Side-chain replacements in a nanobody against outer membrane porin F

The target is the OmpA-like domain of outer membrane porin F from Pseudomonas aeruginosa.

Target sequence: AVAEVVRVQLDVKFDFDKSKVKENSYADIKNLADFMKQYPSTSTTVEGHTDSVGTDAYNQKLSERRANAVRDVLVNEYGVEGGRVNAVGYGESRPVADNATAEGRAINRRVEAEVEAEA

Starting nanobody, numbered sequentially along the chain: QVQLVESGGGLVQAGGSLRLSCAASGFIFVISAMGWYRQAPGKQRELVAAISFFGYTDYGDSVKGRFTISRGNAKNTVYLQMNSLSVEDTAVYYCARLRTYRRGLFGDDGVDYWGQGTQVTVSS

Predicted complex (target, then binder):
Amino acid sequence: AVAEVVRVQLDVKFDFDKSKVKENSYADIKNLADFMKQYPSTSTTVEGHTDSVGTDAYNQKLSERRANAVRDVLVNEYGVEGGRVNAVGYGESRPVADNATAEGRAINRRVEAEVEAEA
Amino acid sequence: QVQLVESGGGLVQAGGSLRLSCAASGFIFVISAMGWYRQAPGKQRELVAAISFFGYTDYGDSVKGRFTISRGNAKNTVYLQMNSLSVEDTAVYYCARLRTYRRGLFGDDGVDYWGQGTQVTVSS
């Protein structure tokens, strides 16, 4: 079988320097969980990201904590099988917006899900 | 063997409506993000609308409120309903598959496959 992969940005909010999933962020996580339950051959890697403020080592740990927080909601709150959900952090290494502006940094503080399915 | 086949383009009077369809095959449609882009003569190709695999939508500023993107997962089809058309909407409209759906960041580099395009011409 040929695996298909798509990446989607989840609208998951974190305060500066925090990894707690805010209550208004659960909708996207639930939508992903519901989708994965509807399509049982899917798996996901939750990808955490930071802006460029702070050291690389600090941001790596923060991004890992953000990814794991989202994974824990998928698995523990919404019942997705743990073997189907991986979590990784990328720290500040994969910006998608300009870290020189406050707006760009807010965009870079994000979680994405790489969703994989087989035909 | 990815195929995106647009239909529904044509000539329409200003103020009118058109509905574009894009029939998709050769990939797992239900996990795909999809979009409509357009290119008018002498202009860069721009986002019209995008839809995520679980139904979130985003629109270009010039079409917001007038155009609606939707998807029919059972038919592997994405749609663009275009209302209140003006001559500025004249363009070739392309169906696109998006490898990455990031709200507000819909440049061409997120597209991994383009359809052939369908011409929409709005006359006054």

All structures and binding effects here are model predictions, and experiments might show something different.

Trial 1. The binder's Tyr101, in CDR3, lies against target Val8 and forms backbone-to-backbone hydrogen bonds with Arg7 and Gln9. With the starting design as the reference, what does Tyr101Thr do?

Prediction: Binding is predicted to be far weaker, so tyrosine stays. The variant cannot be placed on the target with confidence, leaving its contacts unknown. Perhaps the large ring steadies the backbone pairing in a way that threonine cannot.

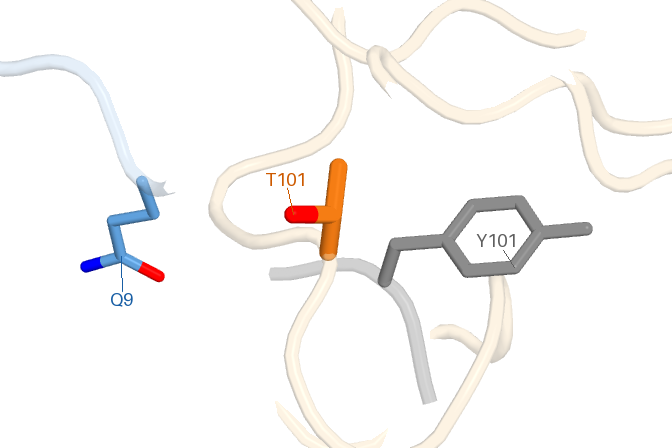
Tyr101Thr near target Gln9, with the old binder laid onto the new pose, the old side chain gray, the new one orange and the target blue. The close-ups each come from a single predicted structure, whose polar contacts are dashed; the description keeps to bonds found in a majority of the models.

Trial 2. In the binder's CDR1, Ile28 touches target Glu4, Ala117, Glu118 and Ala119. How does Ile28Arg fare?

Prediction: Predicted binding is probably weaker, and the reference stands. Arginine hydrogen-bonds to target Ser41 and the Glu118 backbone but gives up isoleucine's packing. These polar contacts may not repay the cost of immobilizing a long, charged side chain.

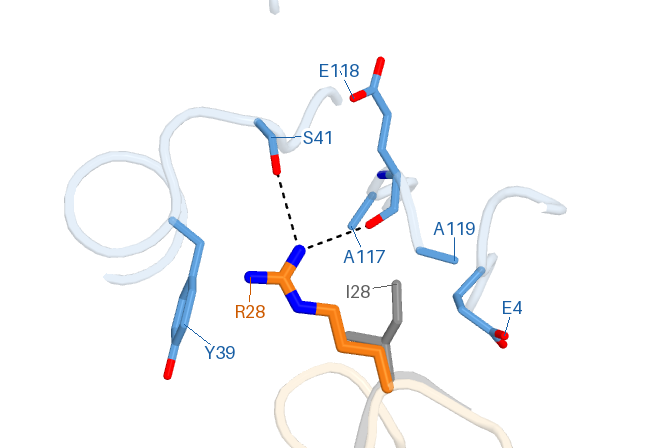
Ile28Arg with target Glu4, Ser41 and Ala117 through Ala119.

Trial 3. The binder's Ala33, also in CDR1, only grazes target Val6. What follows from Ala33Ile?

Prediction: The replacement is predicted to strengthen binding, and this design becomes the reference. Isoleucine reaches target Val6 and Val8, plausibly filling hydrophobic space that alanine leaves empty. Among other shifts, binder Arg99 gains a salt bridge to target Glu4.

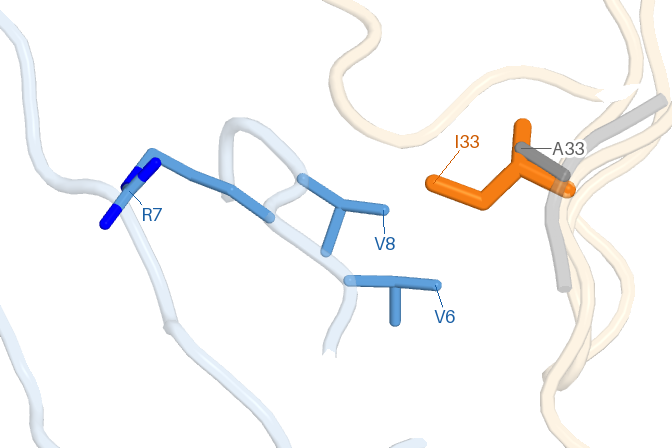
Ala33Ile with target Val6, Arg7 and Val8.

Trial 4. Val30 in the binder's CDR1 rests on target Tyr39. What is the effect of Val30Met?

Prediction: Predicted affinity is about the same, so valine is retained. Methionine rests on the same tyrosine, suggesting that extra length adds little here.

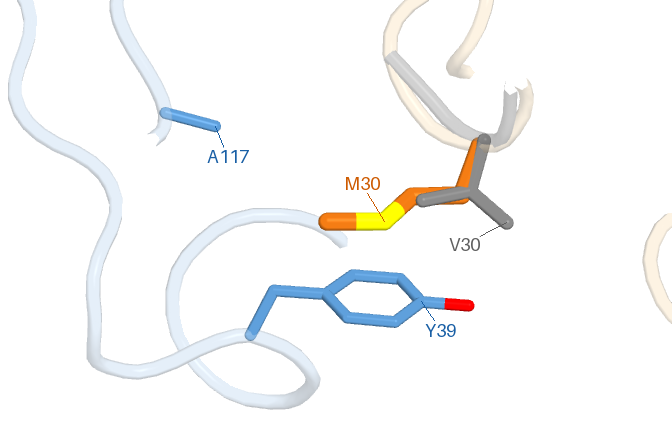
Val30Met with target Tyr39 and Ala117.

Trial 5. The binder's Thr100, in CDR3, sits against target Arg7. How does Thr100Glu compare?

Prediction: Predicted binding hardly changes, and the reference stays. Glutamate forms a salt bridge with target Arg7, while some packing elsewhere disappears. That loss, or the cost of stripping water from the charges, may offset the attraction.

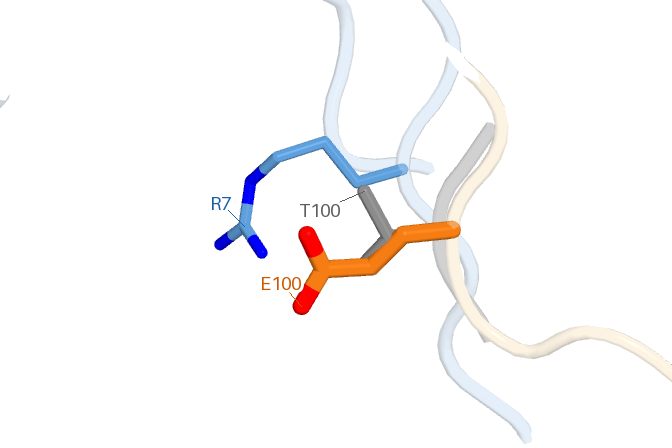
Thr100Glu beside target Arg7.

Trial 6. In the binder's CDR2, Phe53 meets a hydrophobic patch formed by target Val6, Val8, Leu32, Phe35 and Val115. What happens with Phe53Leu?

Prediction: Predicted affinity is higher, and Leu53 joins Ile33 in the reference. Leucine keeps these contacts except target Leu32, which neighboring binder Phe54 now touches along with target Phe35. Binder Tyr56 also regains a hydrogen bond to target Asp28. A smaller nonpolar side chain may let the whole loop settle more comfortably.

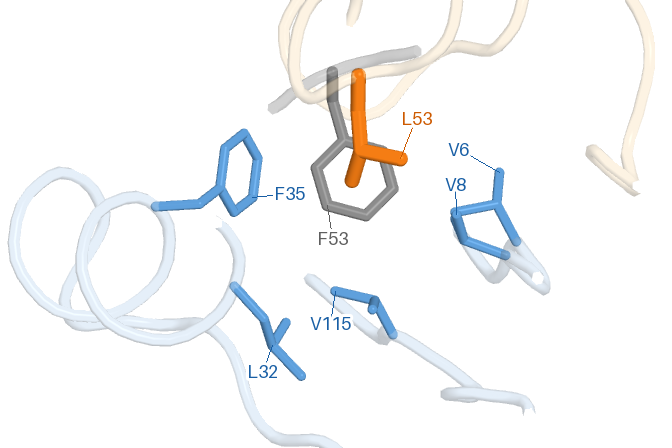
Phe53Leu among target Val6, Val8, Leu32, Phe35 and Val115.

Trial 7. The binder's Phe54 now contacts target Val8, Asn31, Leu32 and Phe35. What does Phe54Leu do?

Prediction: Predicted binding is slightly stronger, and the replacement is carried forward. Leucine retains target Leu32 and Phe35, while binder Tyr56 picks up target Val8 and a hydrogen bond to the Asp28 backbone. The small gain may come from making room for that tyrosine.

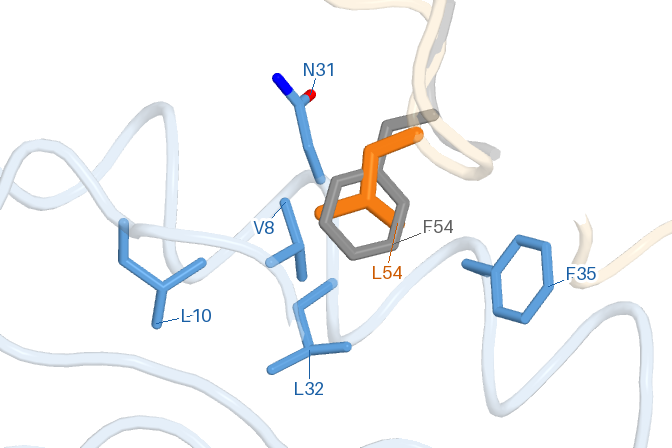
Phe54Leu with target Val8, Leu10, Asn31, Leu32 and Phe35.

Trial 8. Leu105 in the binder's CDR3 leans on target Val96. How does Leu105Trp fare?

Prediction: This replacement is predicted to weaken binding and is dropped. Tryptophan finds no lasting contact with the target. Its broad, rigid ring may fit poorly where leucine reaches the valine.

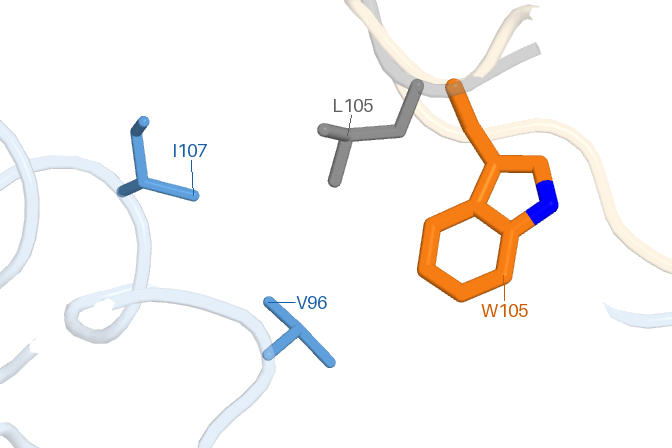
Leu105Trp with target Val96 and Ile107.

Trial 9. In the current reference, binder Ile28 touches target Glu4 and Ala119. What comes of Ile28Asn?

Prediction: Predicted affinity is essentially unchanged, so isoleucine remains. Asparagine touches only target Glu4, suggesting that hydrophobic contact with the end of the target chain contributes little.

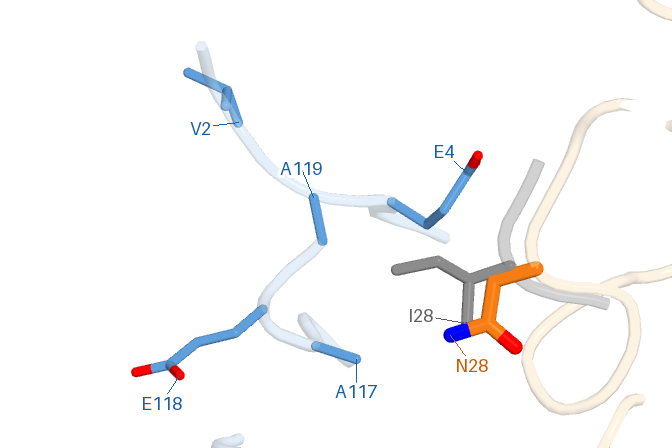
Ile28Asn with target Glu4 and Ala117 through Ala119.

Trial 10. Binder Tyr101 pairs its backbone with target Arg7 and Gln9 and lies against Val8. What is the effect of Tyr101Phe?

Prediction: Predicted binding stays about level, and the reference is kept. Phenylalanine preserves both the pairing and the packing. Set beside the threonine result, this suggests that the ring matters and its hydroxyl is dispensable.

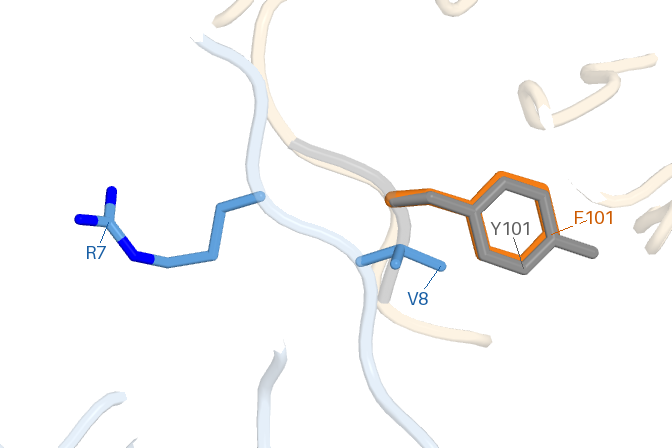
Tyr101Phe beside target Arg7 and Val8.

Trial 11. The binder's Phe27, in CDR1, makes only glancing contact with target Glu4. How does Phe27Tyr compare?

Prediction: Predicted affinity is lower, so phenylalanine stays. Tyrosine brushes the same glutamate just as lightly, and the contacts do not explain the decline.

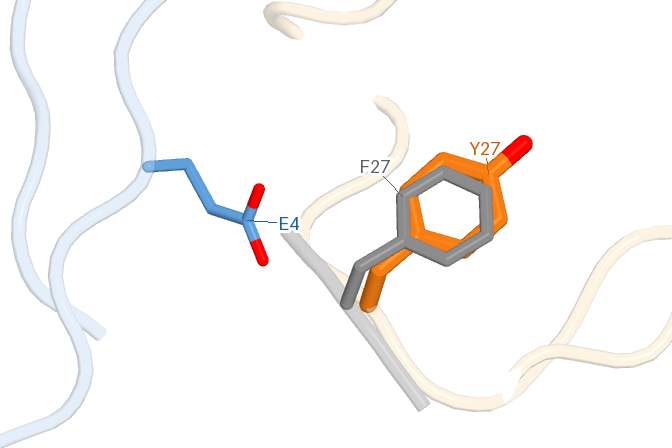
Phe27Tyr near target Glu4.

Trial 12. Arg99 in the binder's CDR3 forms a salt bridge with target Glu4, hydrogen-bonds to the Val5 backbone and pairs backbone to backbone with Arg7. What happens with Arg99Tyr?

Prediction: Weaker binding is predicted, and arginine is retained. Tyrosine keeps only the backbone pairing. The likely cost is the loss of arginine's charged tip, which suits both an acidic side chain and a backbone carbonyl.

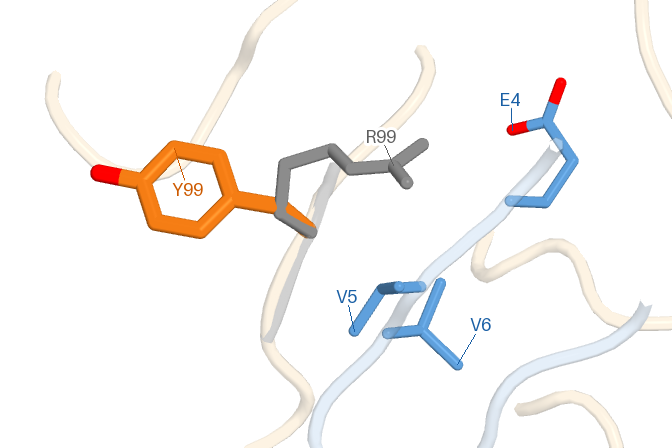
Arg99Tyr with target Glu4, Val5 and Val6.

Trial 13. Binder Ile28 still lies against target Glu4 and Ala119. What does Ile28Phe do?

Prediction: There is little change in predicted binding, and the reference holds. The ring adds contact with target Ala117 and Glu118, while binder Arg97 loses its salt bridge to target Glu4. As with asparagine, the amount of packing here seems to matter little.

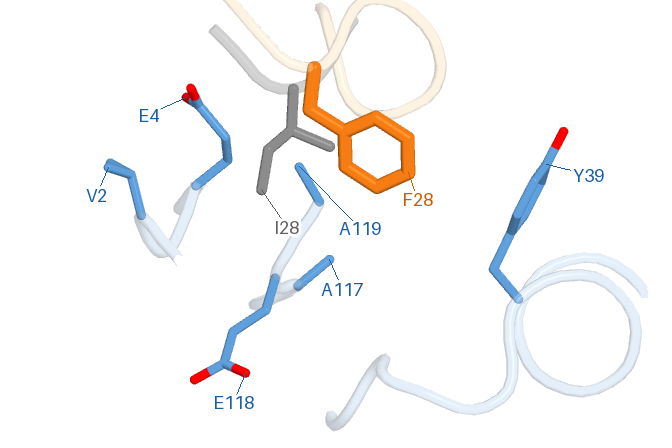
Ile28Phe with target Glu4, Tyr39 and Ala117 through Ala119.

Trial 14. The binder's Ile33 presses against target Val6. What follows from Ile33Glu?

Prediction: Predicted affinity is far lower, so isoleucine is kept. Glutamate touches target Arg7 and Val8 without forming a salt bridge, and binder Leu53 loses target Val6 and Val115. A charge beside these valines probably disrupts the hydrophobic patch that isoleucine complements.

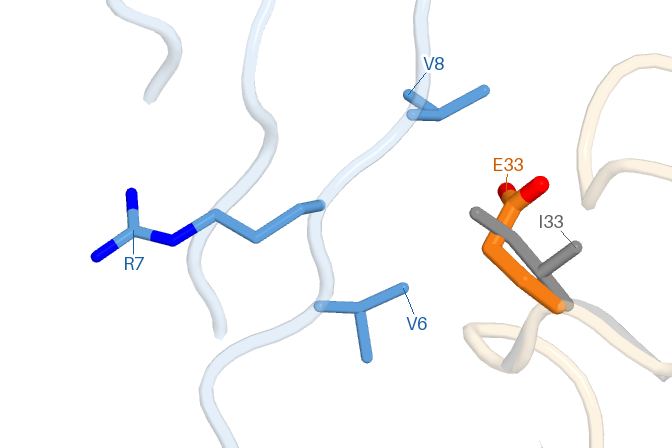
Ile33Glu with target Val6, Arg7 and Val8.

Trial 15. Ser52 in the binder's CDR2 just brushes target Val8. How does Ser52Phe fare?

Prediction: The replacement is predicted to weaken binding greatly and is discarded. Phenylalanine has no stable target contact, and nearby packing shifts: binder Ile33 trades target Val6 for Val8, which binder Leu53 no longer reaches. The bulky ring may push its neighbors out of position.

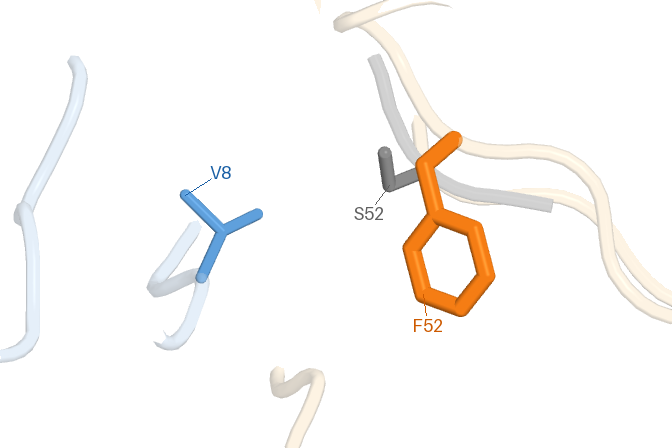
Ser52Phe near target Val8.

The best design overall is the reference from trial 7, carrying Ala33Ile, Phe53Leu and Phe54Leu. Its predicted binding is far stronger than that of the starting nanobody, and its interface is modelled with confidence.

Final sequence: QVQLVESGGGLVQAGGSLRLSCAASGFIFVISIMGWYRQAPGKQRELVAAISLLGYTDYGDSVKGRFTISRGNAKNTVYLQMNSLSVEDTAVYYCARLRTYRRGLFGDDGVDYWGQGTQVTVSS

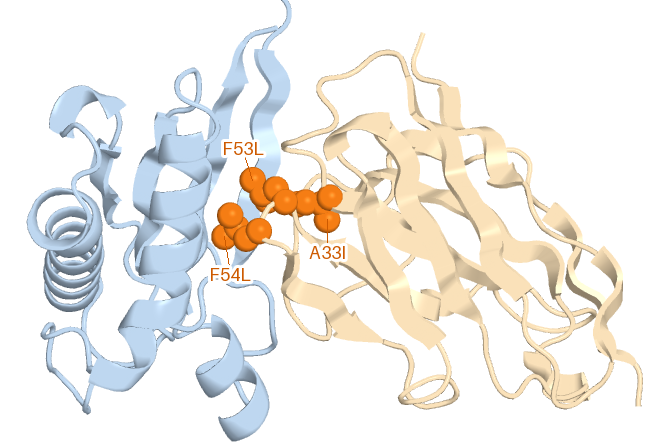
The final complex, with the target pale blue, the binder pale orange and the side chains that differ from the start as orange spheres.

The predictions favor a binder that covers the target's hydrophobic patch of Val6, Val8, Leu32, Phe35 and Val115 with medium-sized aliphatic side chains: isoleucine at binder position 33, leucine at 53 and, by a slight margin, leucine at 54. In CDR3 they favor backbone pairing with target Arg7 and Gln9, supported by an aromatic ring at binder position 101, with binder Arg99 facing target Glu4 and binder Leu105 against target Val96.

The binder tolerates Asn or Phe at 28, Met at 30 and Glu at 100, but an added contact does not by itself raise predicted affinity. The predictions argue most strongly against threonine at 101, glutamate at 33 and a bulky ring at 52. They also disfavor tyrosine at 27 or 99, tryptophan at 105 and probably arginine at 28.